The target is a baseplate assembly protein from Pseudomonadota.

Target sequence: MTGLNPDTGRAIDPRSDEYVILSATDVLTTPIGSRVMLRAYGSHLSDLVDQPNTPITRQRLYGATALALLLWHRASRLKSVRLVGEGSSAELQLDLVRTDLPRPRALSMSLPLRAVATRH

Starting nanobody, numbered sequentially along the chain: QVQLVESGGGLVQPGGSLRLSCAASGFTFSLVIFAWFRQAPGKEREGVSWLSTGDGSTTYVDSVKDRFTISRHNANNTVYLQMNMLKPEDTAIYYCAAPLITRRGGTIYVNDYWGQGTQVTVSS

Computed backbone of the complex, before any changes:
């Protein structure tokens, strides 16, 4: 399925890394319950980003990320995740493996936590 | 080594009940996310129910809500899926899965583990 680039409005090649990053971002930034026709879709990240930055909250962020991608992002497998930065600059850094290609291919992306919070 | 083993599947009449078990070994159980998936003949594997790490809540897809109950029993390292009011469309191979998060040095790694599956058949 061809998506559109939100900045340009142009079609994005569904085999491109950009498409995979956009689809993974959509899974992670969509609050569970927010899609009327698929209420289980998304992640709990929006619930977690408002919580204090503690070791337990970080573990929950990692788990919620891994679970959401396992459930809803068939184009990739999550290999590693890190929380970097503080405050408004905090982001999740993800290392994915694309599994939708004849040969598996590594792909890294960043997800600013501000992007999850603004989806409220 | 990490291992997930499902059991409890079988043949049941519509309206009946089954309780699936996922026995887990080789890791620290209390920090693990569990999800039940199923794959019907000719269809892609889909998530059914999972334990959330956000607020500790349980989540169900709409087609099984109020009929299925996921639960965790830490003392025996087992996750259960109680399936009530079973319908022919619930016929599938059911799998449990765990995306395990491990720390090695300063790096956080994720590994997805799957059981072998257990067959559930609801005959009409």
């Amino acid at each position: 399925m061809t998506g559109l680039n939100p900045d340009t409005g142009r079609a994005i090649d569904p085999r491109s890394d950009e498409y995979v990053i956009l689809s993974a971002t959509d899974v992670l930034t969509t609050p569970i319950g927010s899609r009327v026709m698929l209420r289980a879709y998304g992640s709990h990240l929006s619930d977690l980003v408002d919580q204090p930055n503690t070791p337990i909250t970080r573990q929950r962020l990692y788990g919620a990320t891994a679970l959401a991608l396992l459930l809803w992002h068939r184009a990739s497998r999550l290999k590693s995740v890190r929380l970097v930065g503080e405050g408004s600059s905090a982001e999740l850094q993800l290392d994915l493996v694309r599994t939708d290609l004849p040969r598996p291919r590594a792909l890294s992306m960043s997800l600013p936590l501000r992007a999850v919070a603004t989806r409220h | 080594q990490v291992q997930l083993v499902e059991s409890g599947g079988g043949l049941v009449q519509p309206g009946g009940s089954l309780r699936l078990s996922c026995a887990a070994s080789g890791f620290t159980f209390s920090l693990v996310i569990f999800a039940w998936f199923r794959q019907a003949p000719g269809k892609e594997r889909e998530g059914v129910s999972w334990l959330s790490t956000g607020d500790g809540s349980t989540t169900y897809v709409d087609s099984v809500k109020d009929r299925f109950t996921i639960s965790r029993h830490n003392a025996n390292n087992t996750v259960y899926l109680q399936m009530n009011m079973l319908k022919p469309e619930d016929t599938a191979i059911y799998y449990c899965a765990a995306p395990l998060i491990t720390r090695r040095g300063g790096t956080i790694y994720v590994n997805d583990y799957w059981g072998q599956g257990t067959q559930v058949t609801v005959s009409s």

Every structure here, and every gain, loss or tie in binding, is computed rather than measured.

Trial 1 makes the binder replacements L51->H and P99->R, and with them predicted binding weakens sharply. In the starting design, P99 in CDR3 rests on the target's A66 and L70, while L51 in CDR2 only grazes its L67. The variant cannot be placed reliably on the target. A long, charged arginine plausibly suits that nonpolar helix poorly, though either change could be responsible. The starting design remains the parent, the best so far.

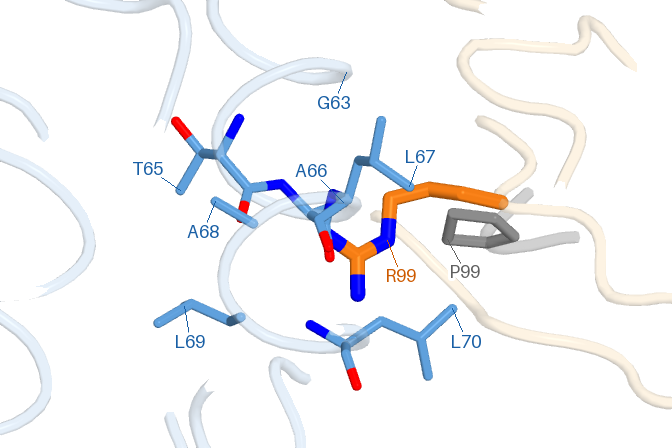
P99->R overlaid on the parent's pose near target A66, L67 and L70, with the old side chain gray, the new one orange and target residues blue. Only one of the repeated predictions is pictured each time, with dashes for its possible hydrogen bonds; the text goes by what most predictions agree on, which may be fewer bonds.

Carrying G54->D and A97->I in trial 2, the binder is predicted to be much weaker than the parent. Both positions come into closer contact, D54 with target R60 and I97 with target L70. Elsewhere, however, binder W50 lets go of target A40, and binder D112 loses its packing on L70. The added bulk may shift how the nanobody sits, and neither replacement is kept.

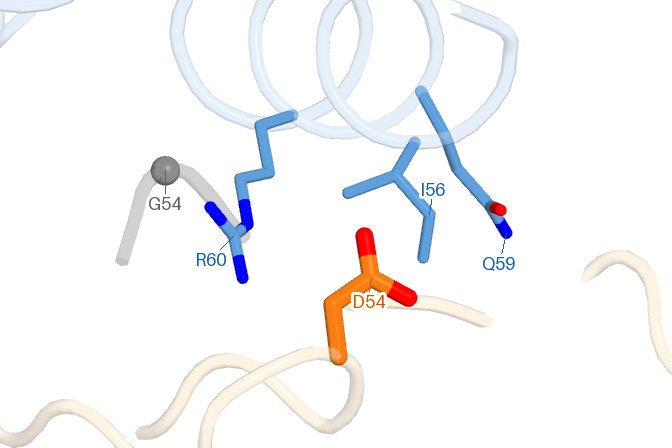
G54->D near target I56, Q59 and R60, with the parent overlaid on the new pose.

As for S30->G and V32->I in trial 3, the modelled binder holds the target more tightly. Neither CDR1 position makes lasting contact with the target, before or after, although binder T59 now settles against target A40. Any benefit is presumably indirect, perhaps through the shape of the loop. Both replacements pass into the new parent.

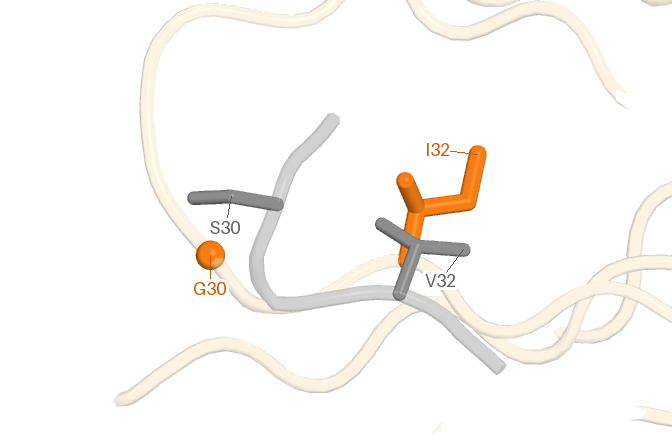
S30->G and V32->I, with the parent overlaid on the new pose and no target residue near enough to draw.

Think of trial 4's S52->D, G106->P and I108->P as a major downgrade to predicted binding. In the parent, S52 and G106 only brush the target, but I108 in CDR3 lies against target Y62 and V81 and hydrogen-bonds to V81, backbone to backbone. The variant has no dependable pose and is dropped. Proline lacks a backbone NH and restricts the chain's shape, so the new prolines could disrupt this pairing with the target's strand.

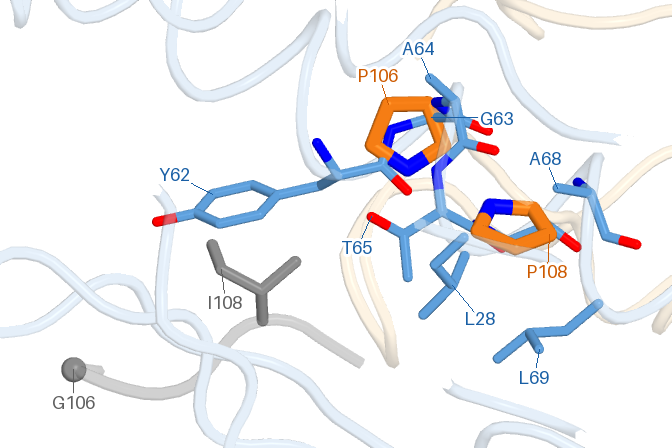
I108->P and G106->P overlaid on the parent's pose, with target residues including Y62, G63 and A66.

With L31->I and I108->L in trial 5, computed binding falls steeply, and the parent stands. L108 keeps the backbone bond to target V81 and the contact with Y62, but no longer packs against V81. In CDR1, I31 loses the contact L31 has with target Q59. Other losses include the salt bridge from binder D62 to target R39. Leucine and isoleucine are isomers, so shape appears to matter at one or both sites.

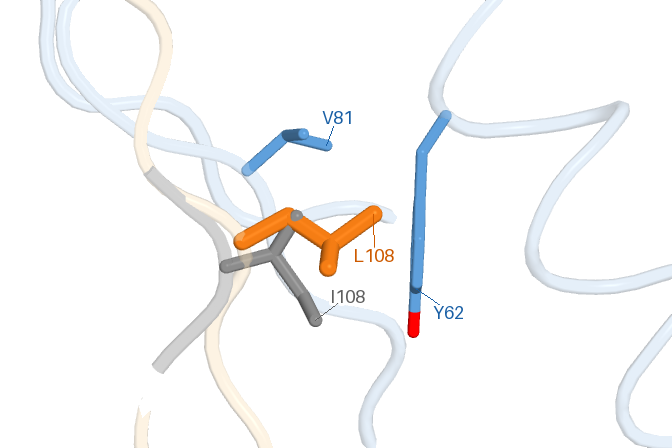
I108->L beside target Y62 and V81.

Carrying A35->V, I101->F and V110->I, the trial 6 design is expected to be a stronger binder than the parent. In CDR3, F101 trades target Y62 for G63 and A66, small residues that plausibly leave room for a flat ring on the helix. I110 keeps its contact with target L78 and its backbone bond to K79, while exchanging A66 for S80. V35, like the alanine before it, only skims the target's leucines. A few contacts elsewhere disappear, and no single change can take the credit. All three are carried forward.

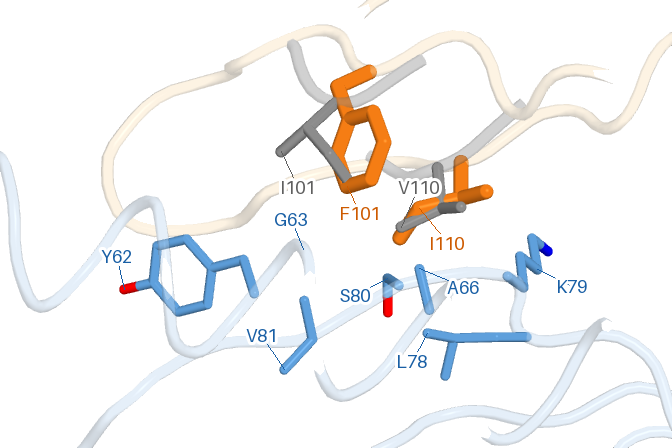
V110->I and I101->F among target Y62, G63, A66 and the strand from L78 to V81.

As for G106->I, I108->W and I110->T in trial 7, the binder is predicted to hold on far more loosely. I106 gains contact with target R82, but W108 stops packing against target V81, and T110 leans on target K79 instead of S80. The backbone bonds to the strand survive, which suggests that they need well-fitting side chains alongside them. The parent is unchanged.

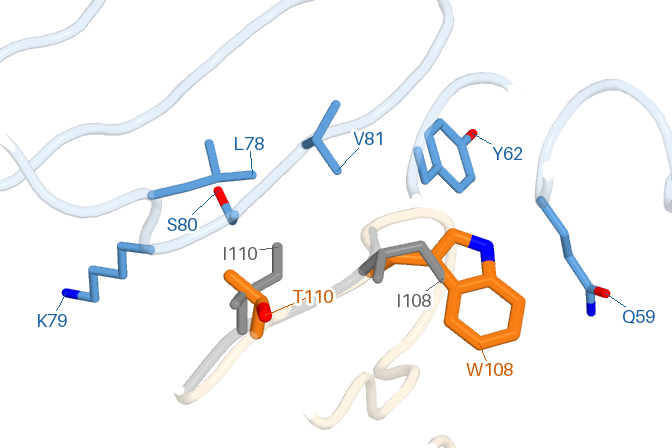
I108->W and I110->T near target Q59, Y62 and L78 through V81.

Think of G106->Q and D112->I, in trial 8, as an upgrade to modelled binding. Both CDR3 positions have only glancing contacts in the parent. Now Q106 lies along target R82, and I112 sits against target L70. Glutamine offers a long, polar neighbor for arginine, while isoleucine puts hydrocarbon in place of a charge beside leucine. Either or both may explain the gain, and both join the parent.

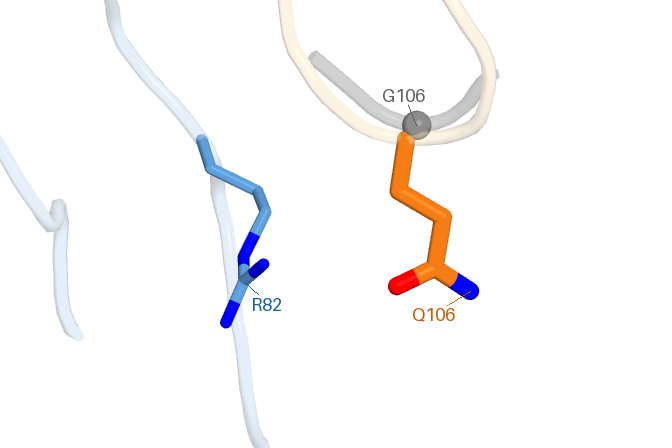
G106->Q next to target R82.

With G54->F and I108->R in trial 9, predicted binding weakens. The parent's G54 uses its backbone to hydrogen-bond with target R60, whereas F54 loses that bond and merely grazes Q59 and R60. R108 retains the backbone link to target V81 but, like leucine and tryptophan before it, gives up packing there. A regained contact between binder P99 and target L70 apparently cannot compensate, and the variant is set aside.

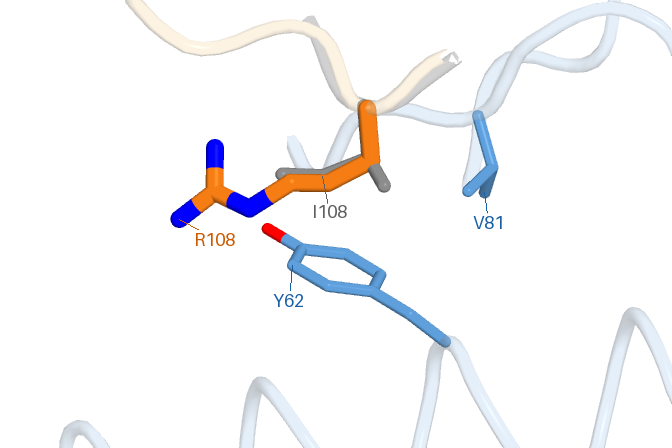
I108->R alongside target Y62 and V81.

Carrying I33->K and Q106->N in trial 10, the nanobody is computed to be a far weaker binder than the parent, which stays. I33 in CDR1 covers target G63 and L67 in the parent, and Q106 meets target R82. No trustworthy pose emerges for the variant. Burying lysine's charge on a nonpolar patch is a likely cost, though the shorter asparagine might also fall short of R82.

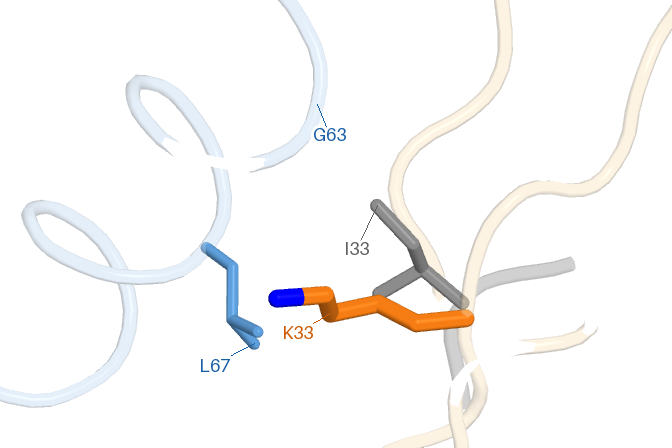
I33->K overlaid on the parent's pose beside target G63 and L67.

As for trial 11's Y109->L and I110->T, the predicted grip is much looser. The parent's Y109 rests on target S80, which L109 hardly reaches. T110 adds hydrogen bonds to the backbone of target L78 and K79, yet loses isoleucine's packing against A66 and S80. New polar bonds seem a poor exchange for the lost packing, and neither replacement is retained.

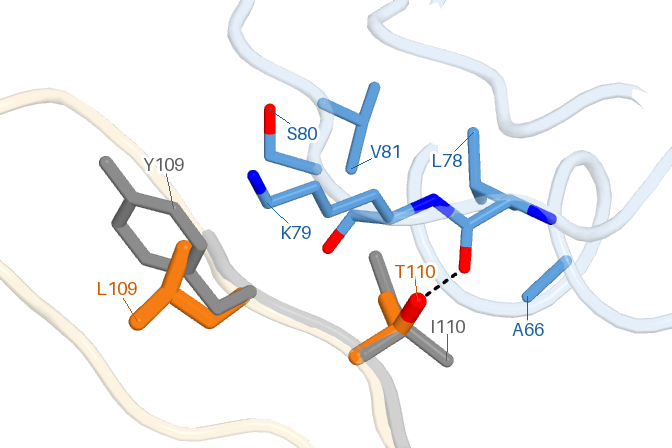
I110->T and Y109->L near target A66 and the strand from L78 to V81.

Think of D55->L, F101->W and Y109->H in trial 12 as a step down in expected binding. D55 in CDR2 has no consistent partner, whereas L55 reaches target H44, R60, G63 and A64. Meanwhile W101 keeps target G63 but loses A66, H109 stays on target S80, and binder I110 shifts its packing from S80 to K79. The larger ring at 101 may fit less well, but the contacts do not clearly explain the decline. The parent is kept.

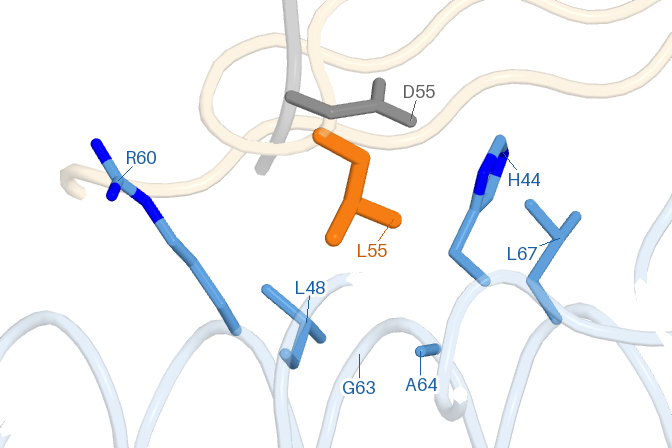
D55->L among target residues including H44, R60, G63 and A64.

With W50->I, G54->Q and Q106->D in trial 13, modelled binding drops heavily. The broad ring of W50 in CDR2 spans target A40, L67 and L71, while I50 reaches only L67. Q54 loses the backbone bond to target R60, and D106 scarcely meets target R82 despite their opposite charges. Each site gives something up, so the cost may be shared. None of these changes goes forward.

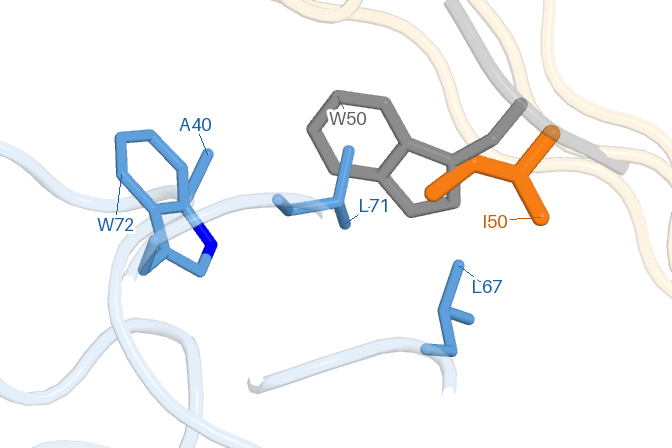
W50->I with target A40, L67, L71 and W72.

Carrying D55->N and F101->L in trial 14, the design is predicted to bind about as well as the parent. Position 55 still has no stable contact. L101 leaves target G63 and A66 for Y62, the partner of the original isoleucine. This hints that the helix offers alternative resting places for a hydrophobic side chain here. With no clear gain, the parent keeps D55 and F101.

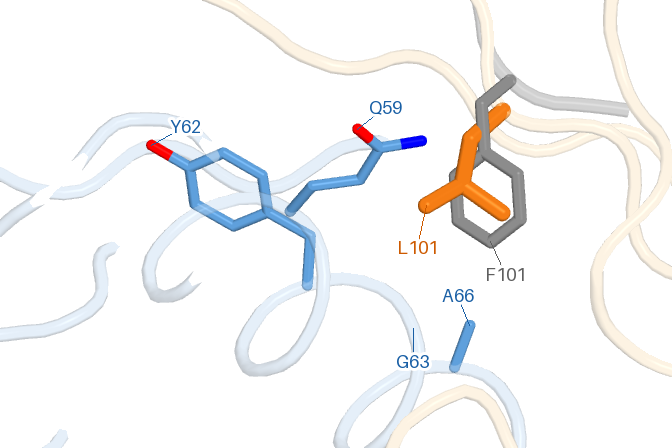
F101->L near target Q59, Y62, G63 and A66.

As for T107->V and I110->L in trial 15, the computed hold on the target is far weaker. Position 107 makes only faint contact either way. L110 preserves packing with target A66 and L78 and the backbone bond to K79, but loses S80. That modest change hardly explains so large a drop, though isoleucine's branch near the backbone may better support an extended strand. The parent again stands.

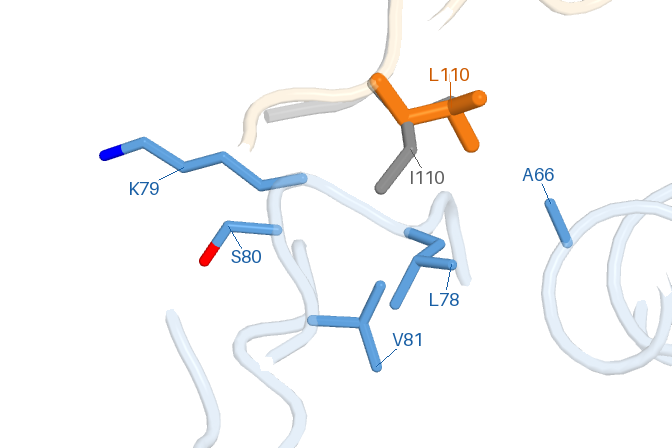
I110->L beside target A66 and L78 through V81.

Think of trial 16's W50->Q and F101->N as a severe downgrade to predicted binding. In the parent, W50 covers target A40, L67 and L71, and F101 covers G63 and A66. With smaller, polar amides replacing both rings, no convincing bound arrangement is found, probably because so much hydrophobic surface is gone. The variant is discarded.

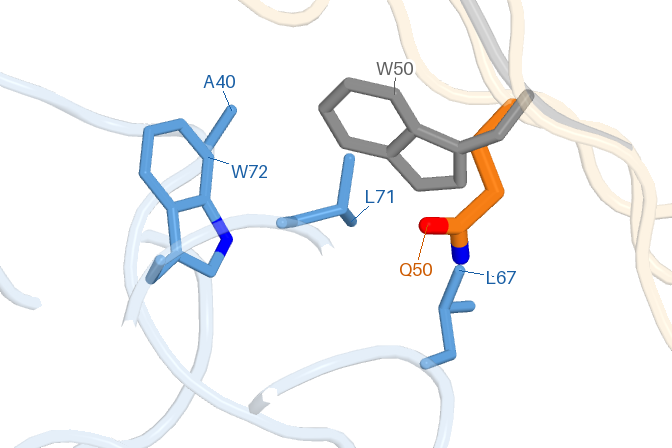
W50->Q overlaid on the parent's pose near target A40, L67, L71 and W72.

The best design overall comes from trial 8 and carries S30->G, V32->I, A35->V, I101->F, G106->Q, V110->I and D112->I. It is predicted to bind far better than the starting nanobody, with a confidently modelled interface.

Final sequence: QVQLVESGGGLVQPGGSLRLSCAASGFTFGLIIFVWFRQAPGKEREGVSWLSTGDGSTTYVDSVKDRFTISRHNANNTVYLQMNMLKPEDTAIYYCAAPLFTRRGQTIYINIYWGQGTQVTVSS

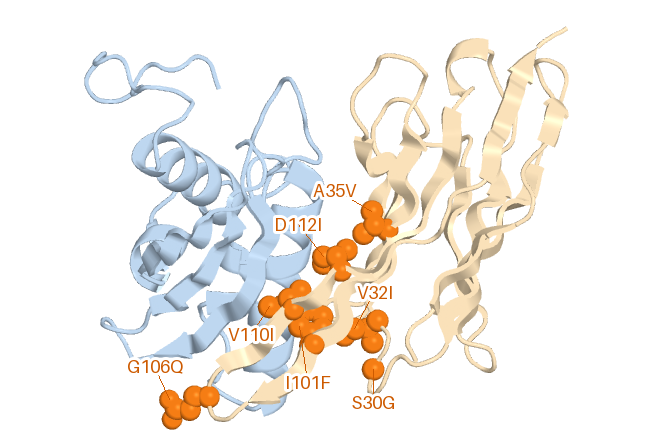
The whole final complex, with the target pale blue, the binder pale orange and side chains that differ from the start shown as orange spheres.

The predictions favor a binder that covers the target's helix, from G63 to L71, with nonpolar side chains. The binder's I33, W50, F101 and I112 do this together with framework residues F37 and W114. A broad aromatic ring appears to suit position 50, while position 101 seems to accept leucine as well as phenylalanine.

They also favor a CDR3 that pairs with the target's strand, through backbone bonds from binder I108 to target V81 and from binder I110 to target K79. Isoleucine looks best at both positions: every variant that replaces either fares worse, although always alongside other changes. Nearby, binder Y109 and Q106 rest on target S80 and R82, respectively. Polar contacts complete the interface, with salt bridges from binder E44 to target R74 and binder D62 to target R39, and hydrogen bonds from the backbones of binder R45 and G54 to target R74 and R60.

As far as combined replacements can show, the predictions argue against positive charges at binder positions 33 and 99, polar amides replacing the rings at 50 and 101, prolines in the pairing stretch of CDR3, and larger residues in place of G54. They favor preserving the close nonpolar fit on helix and strand over adding contacts at its expense.